Side-chain edits in a nanobody directed at a PemK/MazF family toxin

The target is a type II toxin-antitoxin system PemK/MazF family toxin from a Clostridiaceae bacterium.

Target sequence: MVEQYDIVIIDLEPTKGNEKGKKRPCLIVSRTEFTNLTKFAWVLPITGREQKYPTDIALHTQNSVITGVIDAAQIRALDINSRSYQVIDKLDRAVINKVKDVVFGILN

Starting nanobody, numbered sequentially along the chain: QVQLVETGGGLVQAGGSLRLSCATSGFTLSRSLSGWYRQAPGKERELVASIISKDKTDYADSVKGRFTISRDNAKNTISLEMNSLKPDDTAVYYCNIFDLRTHEYANWGQGTQVTVSS

The two are predicted to dock like this:
Amino acid sequence: MVEQYDIVIIDLEPTKGNEKGKKRPCLIVSRTEFTNLTKFAWVLPITGREQKYPTDIALHTQNSVITGVIDAAQIRALDINSRSYQVIDKLDRAVINKVKDVVFGILN
Amino acid sequence: QVQLVETGGGLVQAGGSLRLSCATSGFTLSRSLSGWYRQAPGKERELVASIISKDKTDYADSVKGRFTISRDNAKNTISLEMNSLKPDDTAVYYCNIFDLRTHEYANWGQGTQVTVSS
Repeated sequence: MVEQYDIVIIDLEPTKGNEKGKKRPCLIVSRTEFTNLTKFAWVLPITGREQKYPTDIALHTQNSVITGVIDAAQIRALDINSRSYQVIDKLDRAVINKVKDVVFGILN
Repeated sequence: QVQLVETGGGLVQAGGSLRLSCATSGFTLSRSLSGWYRQAPGKERELVASIISKDKTDYADSVKGRFTISRDNAKNTISLEMNSLKPDDTAVYYCNIFDLRTHEYANWGQGTQVTVSS
């Protein structure tokens, strides 16, 4: 089960079949209780590209396992139960407020 | 480009052991998510074991306590020690690497066949 602000490697495309290296890192932004009730999580993709847009957020994780850019403009809703995933780290607490601010700004 | 070569498969009786090896090149293993996968005929390729960080490993429930993943950064190798093998472990075994800095996967190798007879 995933928790809010987990960094996961997960398939963003097909729900089954042969994998061809399509699993990508993502940040879980929805509340853990939402996922427990619905089996869905809202995720933001993480990319290795450089920061370019105002909605991009520099990624920092608690154990420094991975670097990159959080793409806050590309939110996805995923059925976590239908997908295999690996939790690889958790968002650094110092970045949480920035993520909240950017996502809130996109919505409001 | 990263090249992956899996070796160490073979035919073994149930209860036996094998050690698989994956030779890598072109990646820094200490900065990578390293994993062993398997694919039985007619089934999806599944993750068997992974090294997520220097001290964090993950295993499929079906192999916990029987399989051990390790890596040797100096030799650019990833290994899977498989003990107490069961017929259900019969599959082609593959390694793969995801670079946690560049976000690039290696290309899949040809794999190595493991066959466990009863």

All structures and effects on binding described here come from computation, and none has been measured.

The first trial makes the double edit L33P/Y105E, and predicted affinity falls. In the starting nanobody, Leu33 of CDR1 grazes target Ile9 and Gln86, while Tyr105 of CDR3 lies against target Lys23 and hydrogen bonds to its backbone. The variant cannot be placed reliably on the toxin, so its contacts are unknown, and neither edit can be blamed from this trial alone. The starting design remains the parent sequence, the running best on which each trial is built.

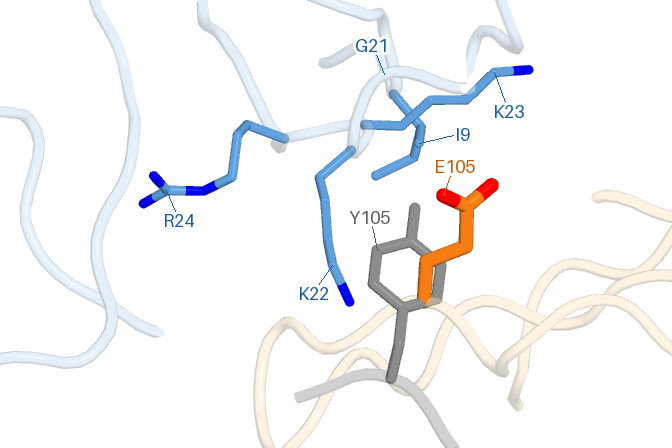
Y105E near target Lys22, Lys23 and Arg24, with the old side chain in gray, the new one in orange and target residues in blue. Throughout, dashed lines are the polar contacts of just the one model drawn; the text goes by what most predictions agree on, which may be fewer bonds.

In trial 2, L100P is predicted to be deleterious. Binder Leu100, in CDR3, rests its side chain on target Ile66 and forms a main-chain hydrogen bond with target Thr67. Proline has no amide hydrogen and restricts the backbone, and it also lacks the reach of leucine. Any of these differences could explain why the variant has no dependable binding pose.

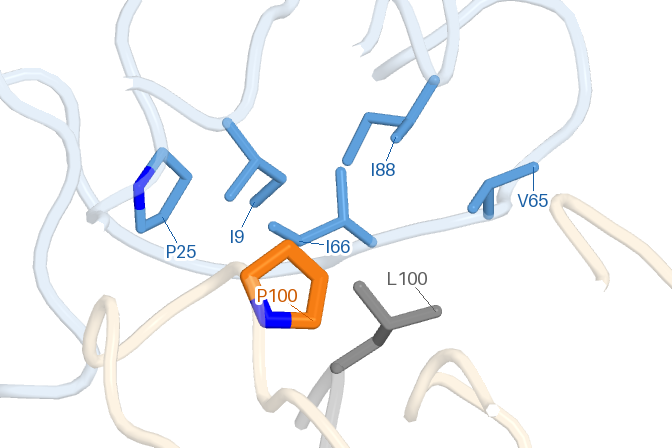
L100P overlaid on the parent's pose, near target Ile9, Val65, Ile66 and Ile88.

Trial 3 places valine at the same position, L100V, and gives a predicted loss. Valine retains the backbone amide and is hydrophobic, yet the pose is again uncertain. Being shorter than leucine and branched at the β-carbon, it may fit poorly against target Ile66.

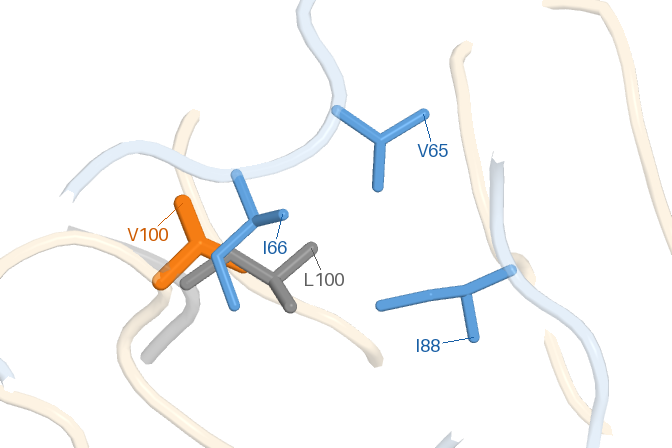
L100V with target Val65, Ile66 and Ile88.

With L33V, in trial 4, the modelled interface deteriorates. Binder Leu33 has only glancing contact with target Ile9 and Gln86, but shortening it leaves the complex without a well-defined arrangement. Such light contacts do not readily account for the result; the leucine may also support neighboring binder side chains.

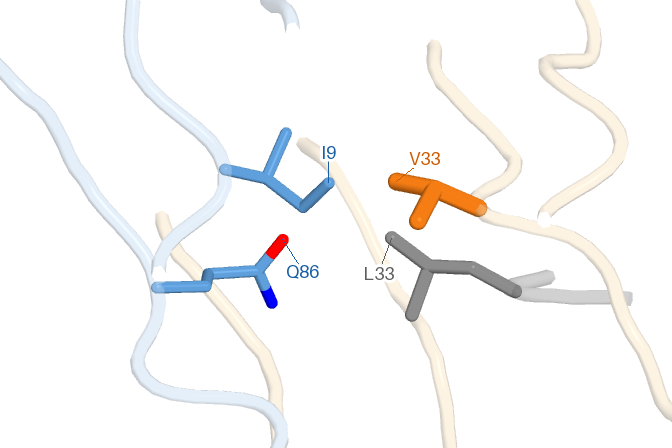
L33V with target Ile9 and Gln86.

Trial 5 introduces H103Y, and predicted affinity drops. His103 of the binder's CDR3 sits among target Pro25, Ile46, Thr47, Gly48 and Ile66. It hydrogen bonds to the backbone of target Gly48 and Thr67, and its own backbone bonds to target Arg24. The tyrosine variant finds no convincing pose, plausibly because the larger ring cannot fit this niche or reproduce the hydrogen bonds of the imidazole.

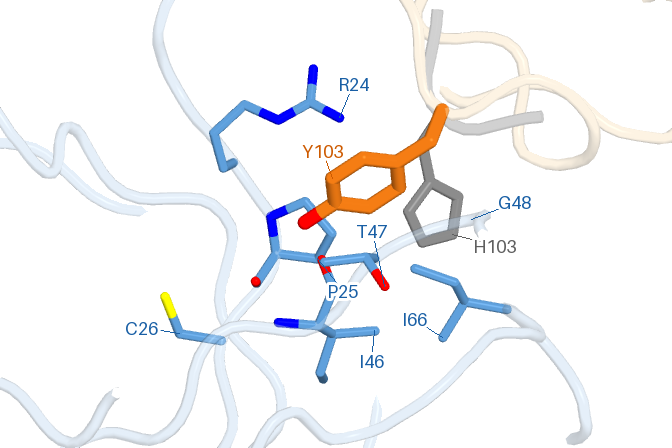
H103Y overlaid on the parent's pose, among target Arg24, Pro25, Ile46, Thr47, Gly48 and Ile66.

The pair F98Y/L100I, in trial 6, is predicted to be deleterious. In the parent sequence, CDR3 residue Phe98 contacts target Pro25, and Leu100 engages target Ile66 and Thr67. One edit brings a hydroxyl to a nonpolar contact, and the other moves a side-chain branch closer to the backbone. The variant's placement is unresolved, and the two effects cannot be separated.

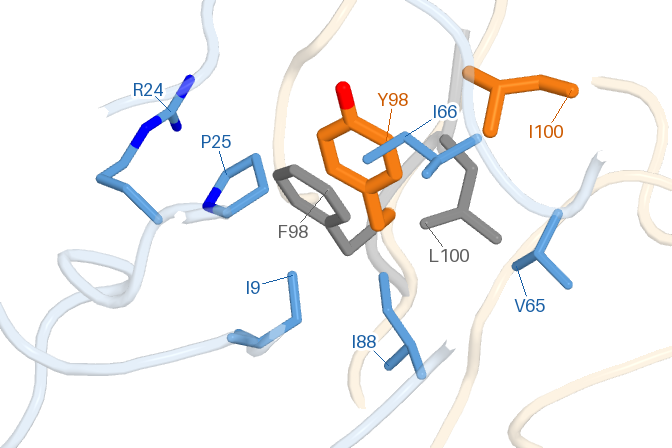
F98Y/L100I overlaid on the parent's pose, near target Ile9, Pro25, Ile66 and Ile88.

H103L brings a predicted loss in trial 7. Leucine could in principle offer nonpolar contact to target Pro25 and Ile46, but its side chain cannot hydrogen bond to the backbone of target Gly48 or Thr67. As with tyrosine, no reliable complex emerges. The site appears to need both the compact shape and the polar ring atoms of histidine.

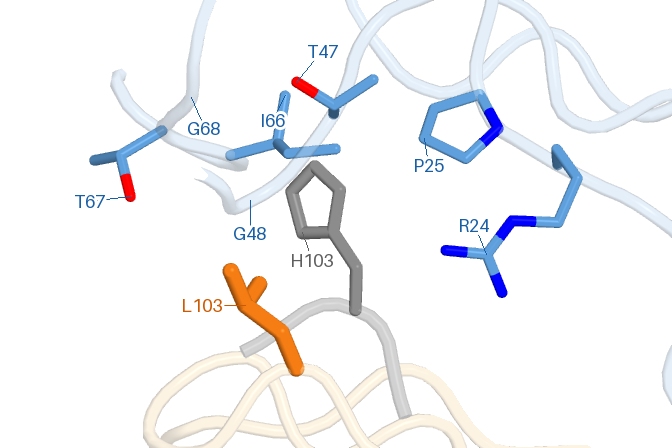
H103L overlaid on the parent's pose, near target Pro25, Thr47, Gly48 and Thr67.

Trial 8 combines S53D/L100V, and predicted affinity falls. Binder Ser53, in CDR2, only brushes target Val65, and aspartate would put a charge beside that hydrophobic residue. The pose is uncertain, but L100V alone already had this effect. The trial therefore shows only that Asp53 does not rescue the valine variant.

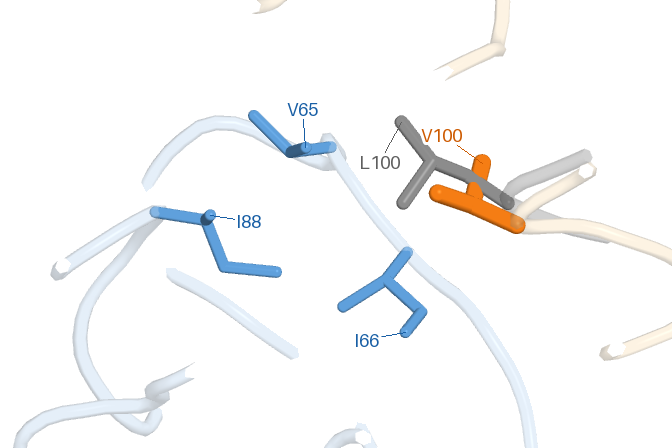
L100V with target Val65, Ile66 and Ile88.

In trial 9, the modelled interface deteriorates with L100W. Tryptophan supplies far more nonpolar surface than leucine, yet the variant does not settle into a trustworthy pose. Since smaller residues also fare poorly, the space beside target Ile66 seems to select for a particular shape, and a rigid indole is probably too bulky.

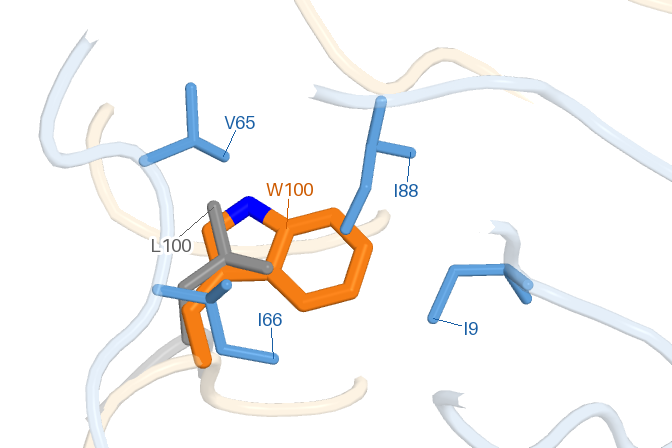
L100W with target Ile9, Val65, Ile66 and Ile88.

Trial 10 makes Y105E on its own, and predicted affinity rises sharply. Binder Glu105 still lies against target Lys23, although the tyrosine's hydrogen bond to that residue's backbone is gone. Elsewhere, framework Tyr37 gains a hydrogen bond to Lys23, and binder His103 loses its backbone bond to target Arg24. A carboxylate complements this lysine-rich stretch of the toxin, and removing the bulky ring may let Lys23 approach Tyr37. In hindsight, the loss in the first trial points to L33P. Y105E is carried into the parent sequence.

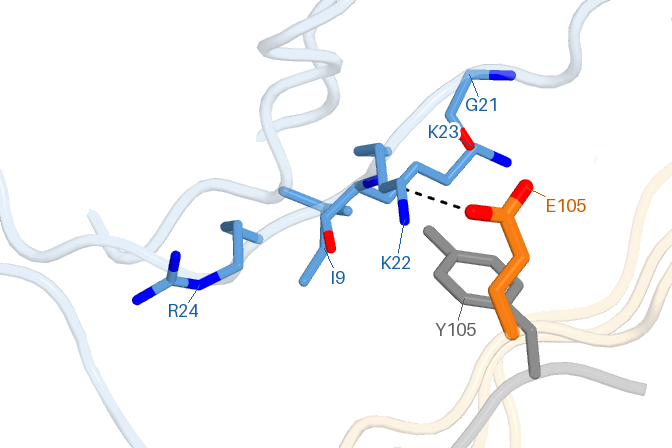
Y105E with target Ile9, Gly21, Lys22, Lys23 and Arg24.

R31T, in trial 11, is predicted to be neutral. Neither arginine nor threonine at this CDR1 position makes a persistent contact with the toxin, which is consistent with the result. A hydrogen bond appears between binder Trp108 and target Thr15 without any evident benefit, and the parent sequence is unchanged.

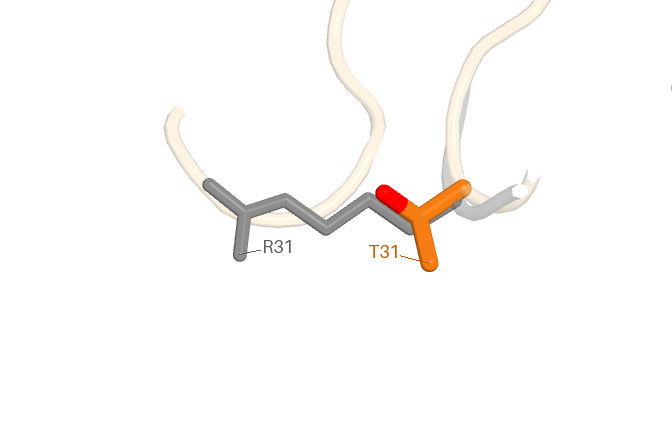
R31T, with no target residue close enough to be drawn.

Trial 12 introduces L33M, and predicted affinity stays about the same. In the current parent, binder Leu33 contacts target Ile9; methionine keeps that contact and also reaches target Gln86. Its long, flexible, nonpolar side chain appears to be an adequate substitute for leucine, but it offers no clear advantage and is not retained.

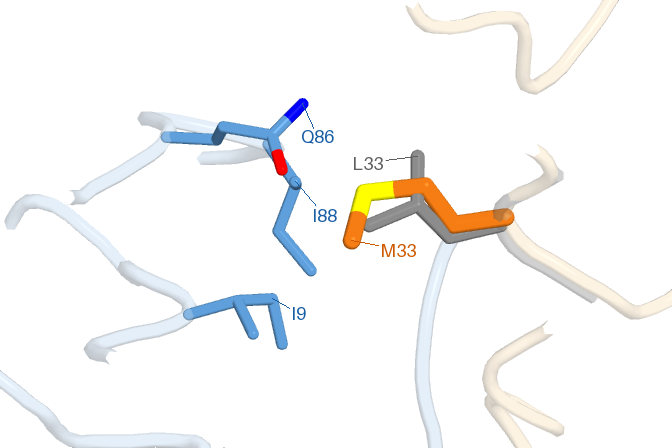
L33M with target Ile9, Gln86 and Ile88.

F98D produces a large predicted loss in trial 13. The ring of binder Phe98 now lies against target Ile9, Lys23 and Pro25, and with aspartate in its place the binding mode becomes uncertain. A nearby lysine is evidently not enough to make an acidic residue useful. Aspartate gives up the broad nonpolar face of phenylalanine and would probably be costly to desolvate between Ile9 and Pro25.

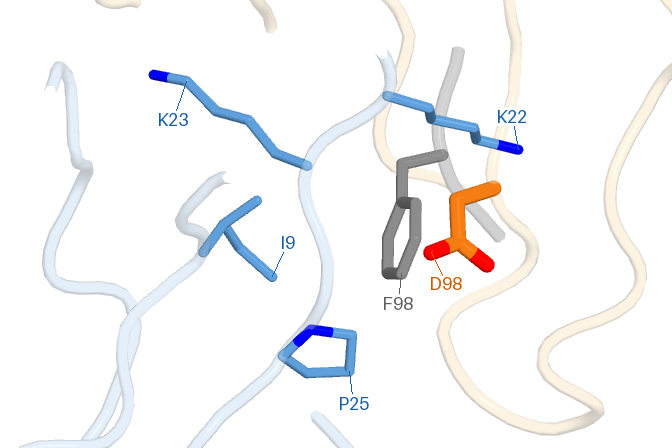
F98D with target Ile9, Lys22, Lys23 and Pro25.

In trial 14, L33V/R101K is predicted to be deleterious. Binder Val33 gives up the leucine's contact with target Ile9 and meets target Gln86 and Ile88 instead. In CDR3, Arg101 had skimmed target Gly48 and Thr67, whereas Lys101 makes no lasting contact. Binder Ser50 exchanges its hydrogen bond to Gln86 for simple contact, and binder Glu105 comes near the like charge of target Asp11. The earlier result with L33V makes valine a likely contributor, but the effect of R101K is not isolated.

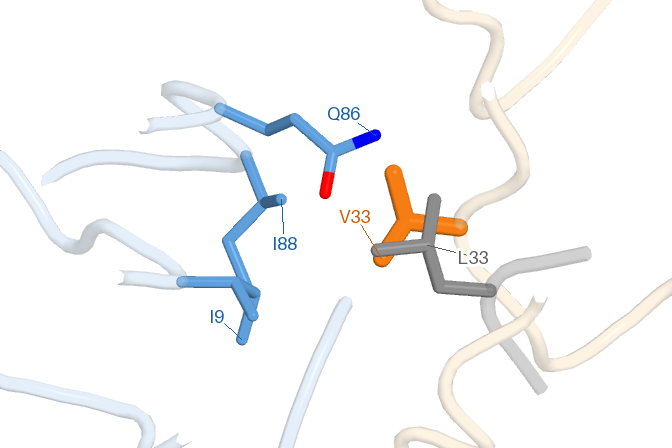
L33V with target Ile9, Gln86 and Ile88.

With S53P, in trial 15, the modelled interface improves. Binder Ser53 has no stable contact in this parent, whereas the proline ring settles against target Val65. Binder Leu100 also gains contact with target Ile9. Proline offers a small nonpolar surface well matched to valine, and it may also stiffen CDR2 in a useful conformation. S53P joins Y105E in the parent sequence.

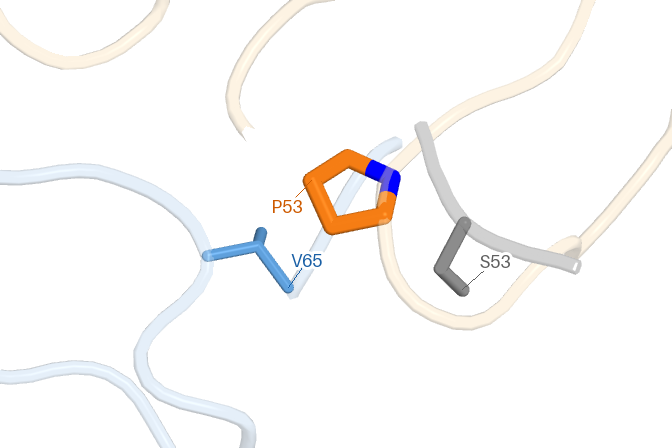
S53P with target Val65.

Trial 16 makes L100A, and predicted affinity falls steeply. Binder Ala100 preserves the main-chain hydrogen bond to target Thr67 and still touches target Ile66, but it no longer reaches target Ile9. The disturbance spreads: binder Phe98 loses target Lys23, His103 loses target Pro25, and Leu33 shifts from target Gln86 to Ile88. The backbone bond is thus insufficient by itself, and the leucine side chain seems to hold the surrounding contacts in register.

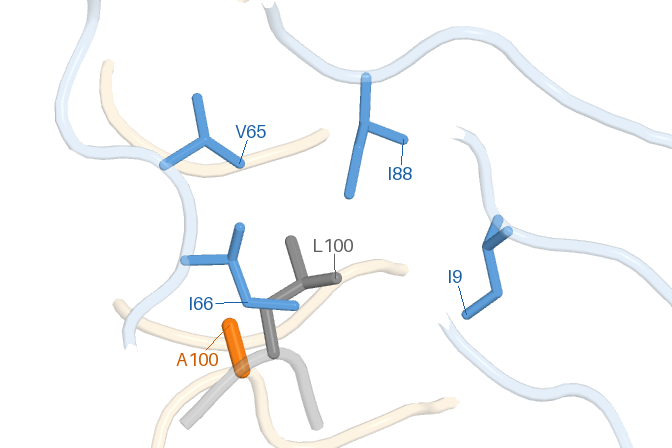
L100A with target Ile9, Val65, Ile66 and Ile88.

I52P gives a predicted loss in trial 17. Binder Ile52, in CDR2, leans on target Ile88, a hydrophobic contact that proline does not maintain. Binder Lys54 gains contact with target Val65, apparently without compensating. Proline at position 53 supplied a contact that was missing, but at position 52 it removes one, and consecutive prolines may also strain the loop.

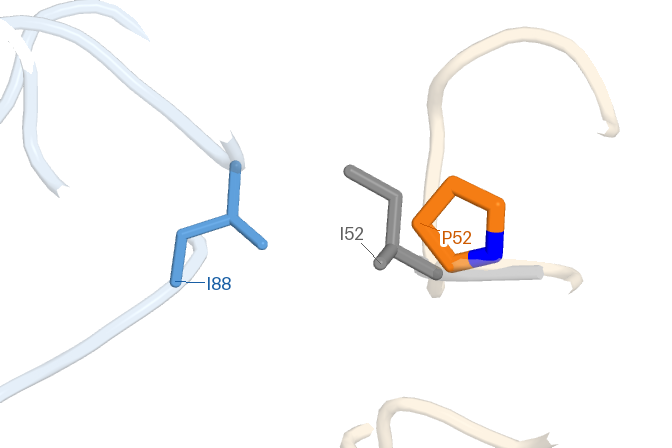
I52P with target Ile88.

In trial 18, the modelled interface deteriorates markedly with L33I. Binder Leu33 spans target Ile9 and Gln86 in this parent, while isoleucine retains only Gln86. The two side chains are isomers, so shape is the likely cause. Valine and isoleucine both branch at the β-carbon and both lose Ile9, whereas leucine and methionine, unbranched there, reach it.

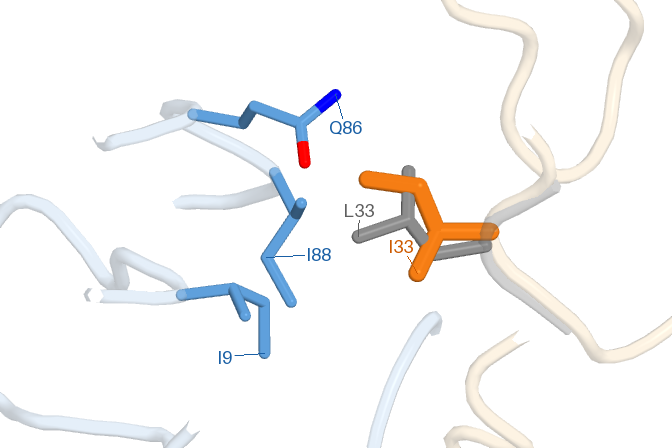
L33I with target Ile9, Gln86 and Ile88.

Trial 19 combines R31T/A106S and is predicted to be beneficial. Binder position 31 remains without a regular partner on the toxin. In CDR3, Ser106 makes marginal contact with target Lys20 where alanine had no consistent contact, and binder Asn96 gains a hydrogen bond to target Lys23. R31T was neutral in an earlier parent, which hints at a role for the serine, but A106S is never tested alone and the direct contacts explain little. Both edits are kept.

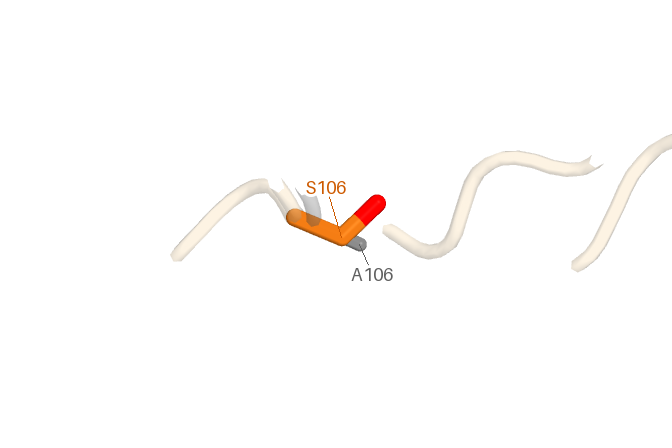
A106S, with no target residue close enough to be drawn.

This variant, R31T/S53P/Y105E/A106S, is the best design overall. It has a confidently modelled interface and a large predicted gain in affinity over the starting nanobody.

Final sequence: QVQLVETGGGLVQAGGSLRLSCATSGFTLSTSLSGWYRQAPGKERELVASIIPKDKTDYADSVKGRFTISRDNAKNTISLEMNSLKPDDTAVYYCNIFDLRTHEESNWGQGTQVTVSS

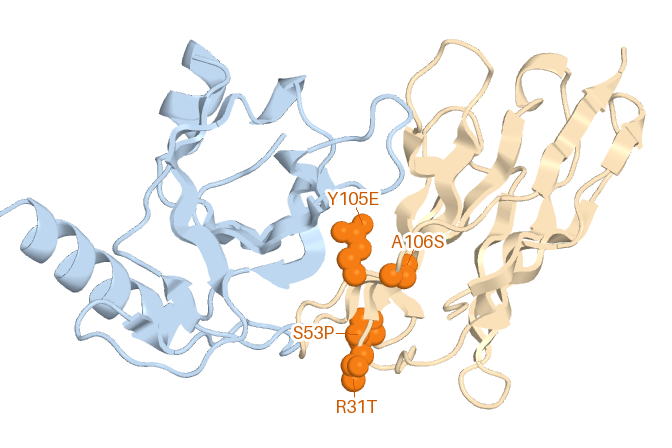
The final complex, with the target in pale blue, the binder in pale orange and side chains that differ from the start as orange spheres.

The predictions favor a binder that covers the toxin's hydrophobic surface with closely fitted side chains. Binder Phe98 supplies an aromatic face for target Ile9, Pro25 and Lys23. Leu100 bridges target Ile9, Ile66 and Ile88 while its backbone bonds to target Thr67. Position 33 needs a long nonpolar residue, leucine or methionine, that can reach target Ile9 and Gln86. Binder Ile52 and Pro53 extend the cover to target Ile88 and Val65.

Polar groups are favored at specific sites around this core. Binder His103 fits beside target Pro25, Ile46 and Thr47 and hydrogen bonds to the backbone of target Gly48 and Thr67. Target Lys23 is best served by an acidic residue at binder position 105: in the final model, Glu105 forms a salt bridge with it and bonds to its backbone, while binder Tyr37 and Asn96 add hydrogen bonds. Binder Leu47 and Ser50 meet target Gln86, and Lys54 bonds to the backbone of target Asn63, although these binder positions are never varied.

The predictions disfavor β-branched residues or proline at binder position 33, aspartate at 98, proline at 52, tyrosine or leucine at 103, and every replacement tried for Leu100, whether smaller, larger or differently branched. They favor preserving the shape of the core and seeking gains at its edges, with charge complementary to target Lys23 and a small nonpolar contact for target Val65.